Designing a minibinder against a JmjC domain-containing protein

The target was a JmjC domain-containing protein with this sequence: MADQVSSDAVLRLFADGSTVVLQGLHRLWPPLIEFADSLAADLGHPTQVNAYVTPPSSRGFSPHYDVHDVFVLQVAGEKHWTIHAPVLDDPLRTQPWTDRAAAVAAAAEREPVIDAVLRPGDALYLPRGYLHSAVALGRTSAHLTIGVHSVTRWAAAESALDLVRVLAAEDRELRRSLPLGVDLSDPASVRDDVATVVAALQEWLGRVDPDEVADRLRSRTWSQVRPEPVAPLAQATAAAALSPDTVLRLRRRLRCALRDAPPTAEGERVALLAGRRRLEFPASTREALTGLLSTGETKVADLAGLDAADQLTLAKRLVTESVALVADAAVQGADGYDGVPATAPEPGPTGPDAPAPDAGGDDGERADALGTGS

The minibinder started from this sequence: MKPVLLKSSDIEGDKARFEIKGRELEEYKNKYAFIYRSKGERRVLEISRDGFKNKSLREYEEE

All structures and binding effects described here were predicted by computation, and none should be taken as an experimental result.

The first variant, K2E/V4I/Y32I, came out behind the starting design in the prediction. Originally, binder Lys2 had only grazed the target, Val4 had paired its backbone with target Tyr125, and binder Tyr32 had rested on target Ala123. The variant could not be placed reliably, so the cause stayed unclear, and the starting design was kept.

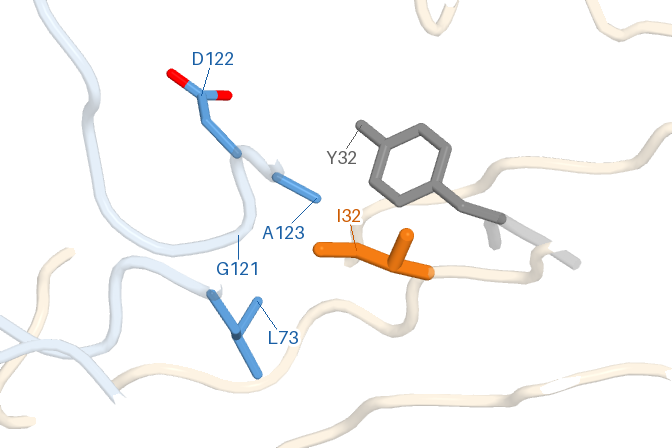
Y32I on the starting pose, with the old side chain gray, the new one orange, and target Leu73, Gly121, Asp122 and Ala123 blue. These views use one predicted model apiece and draw its polar contacts as dashes; the discussion ignores those that don't recur across predictions.

With K2E/V4I/R23V/Y32I, predicted affinity rose. Only R23V separated this from the previous variant, so that swap made the difference in this background. Binder Arg23, on a strand, had hardly reached target Tyr125, whereas valine sat against target Leu43. The pose shifted, bringing binder Ile32 onto target Leu73 and Gly121, and binder Ile20 onto target Phe71. A compact, uncharged side chain probably suited this hydrophobic surface better. This became the best design so far.

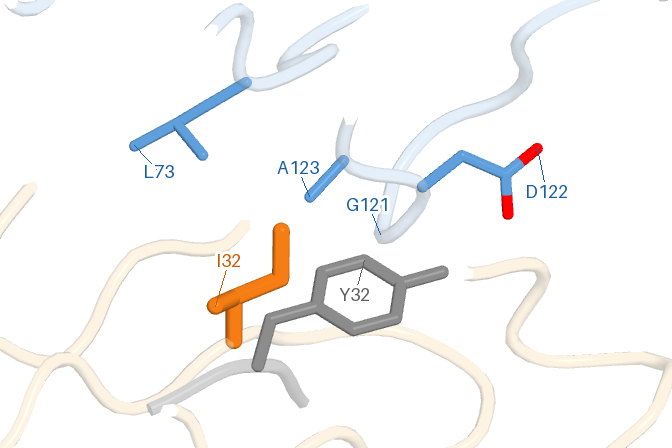
Y32I near target Leu73 and Gly121, with the old binder laid onto the new pose.

E2I/Y36V/L45V was predicted to diminish binding sharply. Binder Glu2 had been peripheral, but the strand residues Tyr36 and Leu45 had covered a target helix at Leu32, Phe35 and Ser38. No dependable pose emerged, perhaps because the valines were too short to reach that helix.

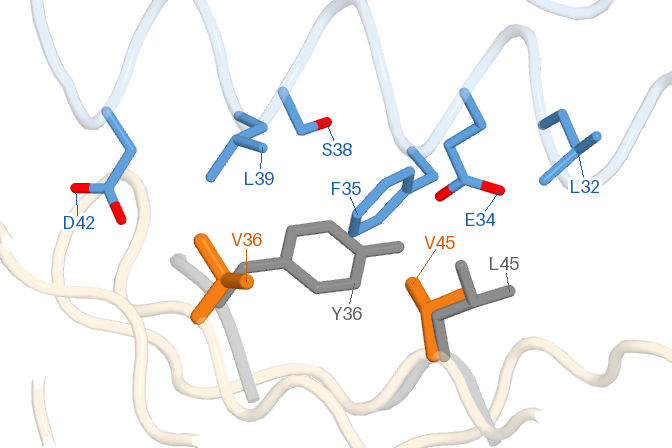
Y36V and L45V on the earlier pose, beside target Leu32, Phe35 and Ser38.

For I32V/F34Y/L45V, the predicted effect was strongly negative. Binder Phe34 had nestled among target Phe35, Leu39, Phe71 and Ile146, where an added hydroxyl could be costly to bury. The other two swaps each shortened a hydrophobic side chain at the interface. Without a trustworthy pose, these possibilities could not be separated.

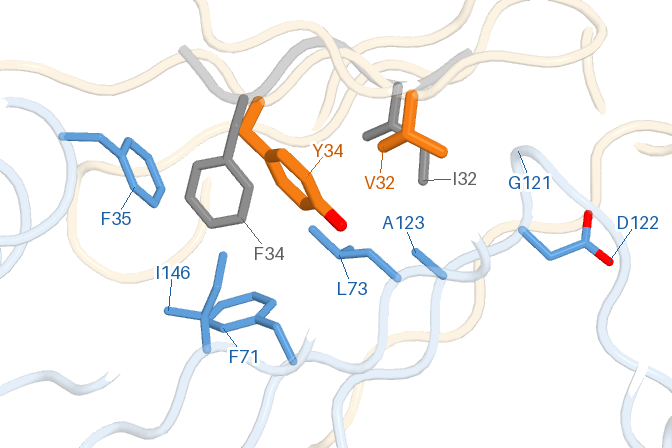
F34Y and I32V on the earlier pose, with target Phe35, Phe71, Leu73 and Ile146.

M1W/N54Y came out far behind in the prediction. Binder Met1 had leaned on target Tyr125, and binder Asn54 had hydrogen-bonded to the backbone of target Pro31. A bulky ring may have been hard to accommodate at either site, though the variant's placement was too uncertain to tell.

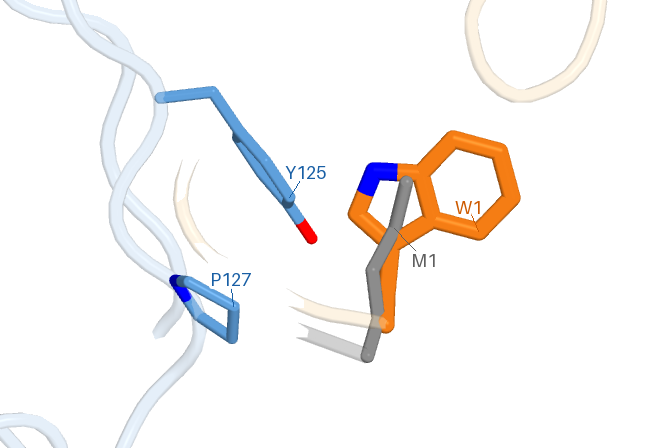
M1W beside target Tyr125 and Pro127.

Next came P3S/L5F/K7L/R37K, and predicted affinity fell steeply. Binder Pro3 and Leu5 had lain against a hydrophobic target patch including Ile114, Leu118 and Leu126. Binder Lys7 had formed a salt bridge with target Asp122, and binder Arg37 had touched target Asp42. No reliable complex resulted. Leucine could not keep that bridge, but the altered packing may have mattered as much.

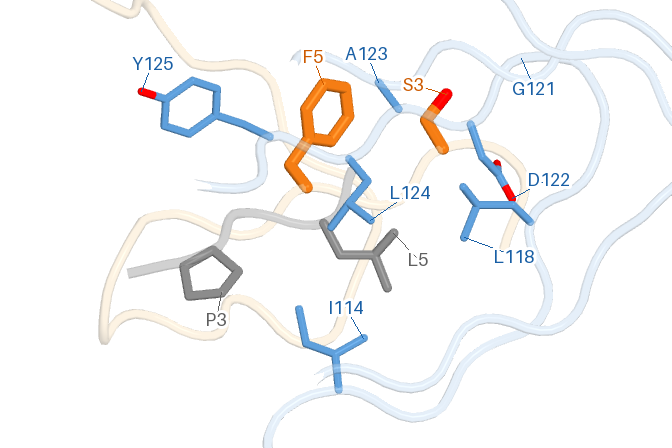
P3S and L5F on the earlier pose, near target Ile114, Leu118 and Leu124.

The pair L6M/K29Y had a negative predicted effect. Binder Leu6 had paired its backbone with target Ala123 and rested against it, while the binder's loop residue Lys29 had just brushed target Pro120. A more flexible methionine might have supported the strand less well, but the pose was unresolved.

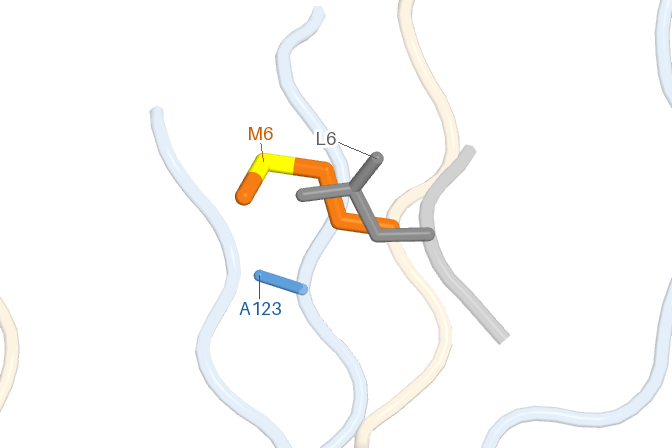
L6M next to target Ala123.

K7R/E27D/K31R/F34V was predicted to diminish binding greatly. Binder Lys31 had been marginal, and Glu27 had sat near the like charge of target Asp122. Arginine preserved the charge of binder Lys7 but changed its shape, while valine removed the ring of binder Phe34 from its hydrophobic pocket. Losing that ring was a plausible cause, although no firm pose supported it.

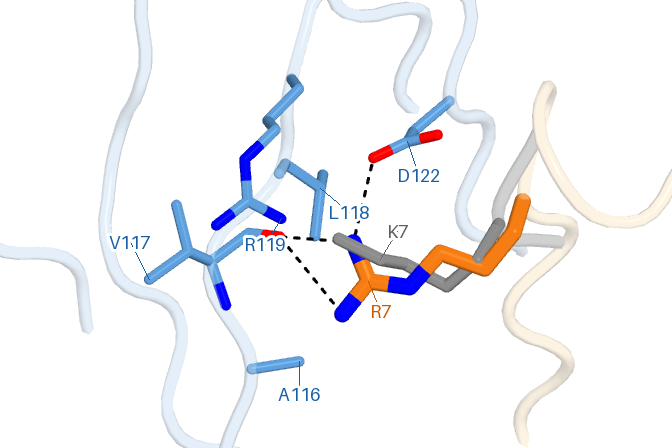
K7R with target Val117, Arg119 and Asp122.

With S8H/G22I, predicted affinity fell a long way. Binder Ser8 had hydrogen-bonded to target Asp122 through both backbone and side chain, and binder Gly22 had lacked a lasting partner. The variant found no convincing placement. Histidine may have crowded the serine's site, or isoleucine may have strained a loop that relied on glycine's flexibility.

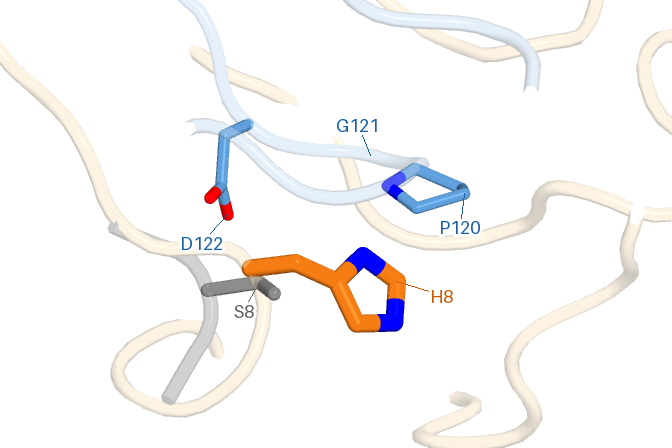
S8H beside target Pro120, Gly121 and Asp122.

E27D/N54E came out ahead in the prediction. Shortening binder Glu27 to aspartate removed its close approach to the negative charge of target Asp122, which probably eased repulsion. Binder Glu54 gave up the asparagine's hydrogen bond to target Pro31, while binder Pro3 gained contact with target Ile83. Neither swap was tested alone, and both were carried forward.

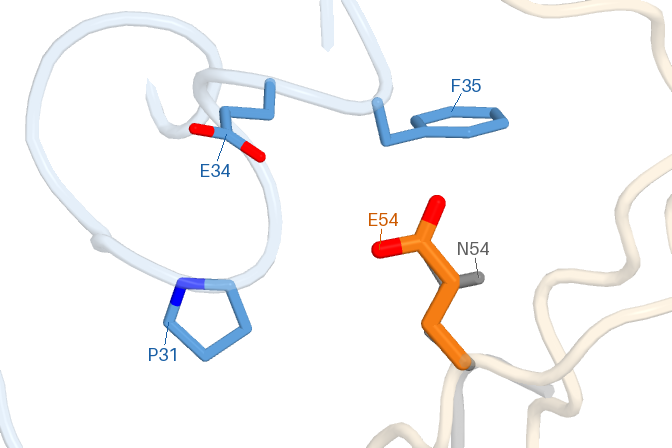
N54E near target Pro31, Glu34 and Phe35.

For R37K/F52Y, the predicted effect was large and negative. Binder Arg37 had held target Asp42 partly through its backbone, which lysine could also do. Binder Phe52 had lain against target Leu32 and Leu144, so a polar hydroxyl among those leucines seemed the likelier problem, though the pose remained uncertain.

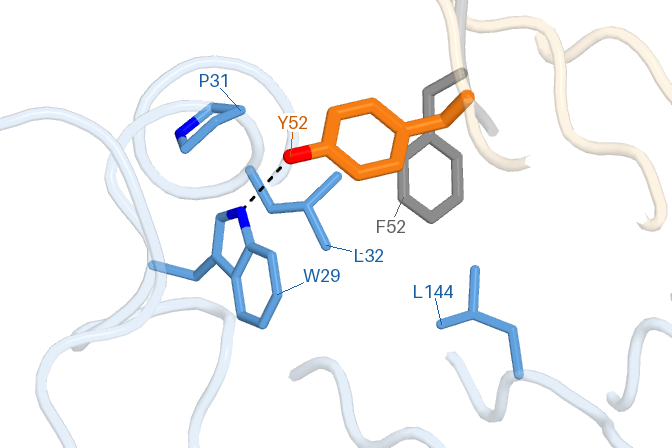
F52Y with target Trp29, Pro31, Leu32 and Leu144.

A16E/K21N/D27L was predicted to boost binding substantially. Binder position 16 had no persistent contact before or after. In a binder loop, Asn21 kept the lysine's hydrogen bond to target Tyr125 but lost its packing there and its salt bridge to target Asp69. Binder Leu27 only skimmed target Gly121, and binder Ser8 gained a hydrogen bond to the backbone of target Pro120. Removing an acid near target Asp122 may have helped, but the contacts did not explain so large a gain. All three swaps entered the best design so far.

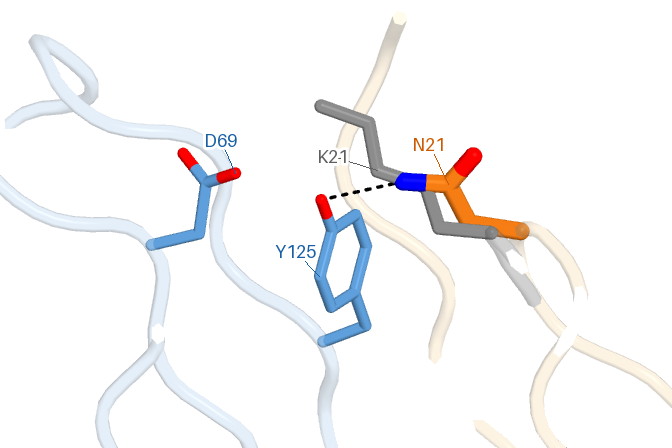
K21N with target Asp69 and Tyr125.

L6I/R37K/F52K finished far behind in the prediction. Binder Ile6 kept the backbone pairing with target Ala123, and binder Lys37 kept the contacts with target Asp42. Binder Lys52, however, lost the phenylalanine's hold on target Leu32 and Leu144, suggesting that this greasy patch had no use for a charged side chain.

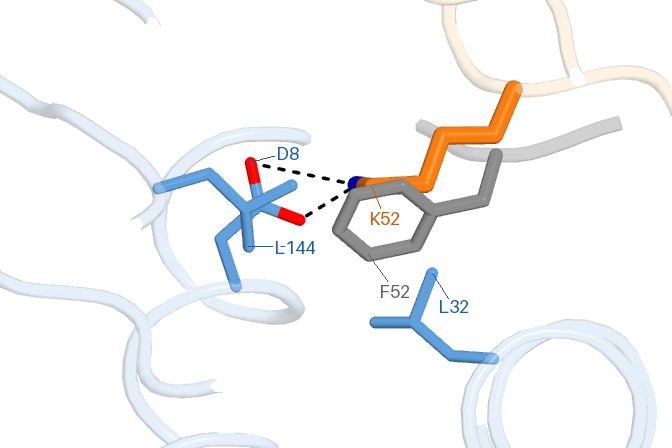
F52K near target Asp8, Leu32 and Leu144.

N30S/R49I/F52L left predicted affinity essentially unchanged. Binder Ser30 stayed at the fringe, binder Ile49 picked up target Ala76, and binder Ser8 lost its bond to target Pro120. Binder Leu52 settled against target Trp29 and Leu32, hinting that hydrophobicity mattered more here than an aromatic ring. These swaps were not kept.

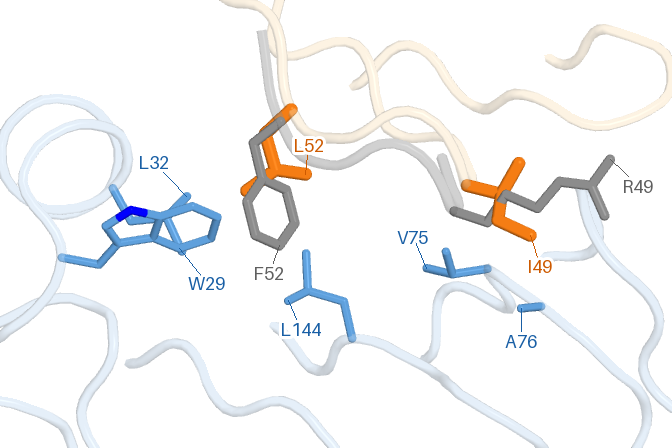
F52L and R49I with target Trp29, Leu32, Ala76 and Leu144.

The predicted effect of R37K/K39N/S48T was about neutral. Binder Lys37 again preserved the contacts with target Asp42. In the binder's loops, Asn39 lost only glancing contacts, and Thr48 brushed target Val75 as serine had. The best design so far stood.

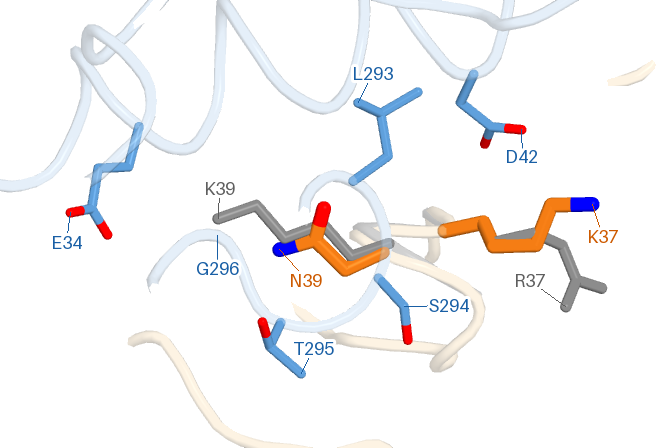
R37K and K39N near target Glu34, Asp42 and Ser294.

The best design overall carried K2E/V4I/A16E/K21N/R23V/E27L/Y32I/N54E and came out far ahead of the start in the prediction, with a confidently modelled interface. Its sequence was: MEPILLKSSDIEGDKERFEINGVELELYKNKIAFIYRSKGERRVLEISRDGFKEKSLREYEEE

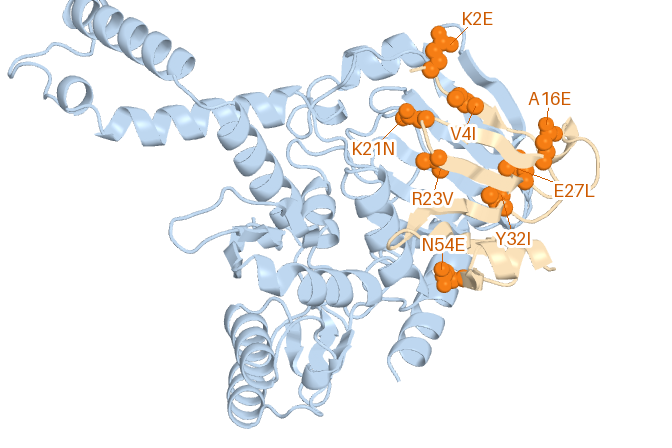
The whole final complex, with the target pale blue, the binder pale orange and side chains that differ from the start as orange spheres.

So what did this target want? The predictions favored a binder strand whose Ile4 and Leu6 paired backbones with target Tyr125 and Ala123. Around that pairing, binder Pro3 and Leu5 supplied nonpolar packing, while a positive Lys7 and a small, polar Ser8 engaged target Asp122. Binder Asn21 offered a neutral hydrogen bond to target Tyr125.

They also favored a broad hydrophobic face on the binder: compact valine at 23, isoleucines at 20, 32 and 47, phenylalanine at 34, the full reach of Tyr36 and Leu45, and phenylalanine or leucine at 52. Binder position 27 fared best uncharged.

Because swaps came in groups, most of the cautions were inferences. On the binder, the predictions argued against arginine at 23, extra bulk at 1, 8 or 22, trimming the side chains that covered the target helix, and putting a hydroxyl at 34 or 52 or a charge at 52.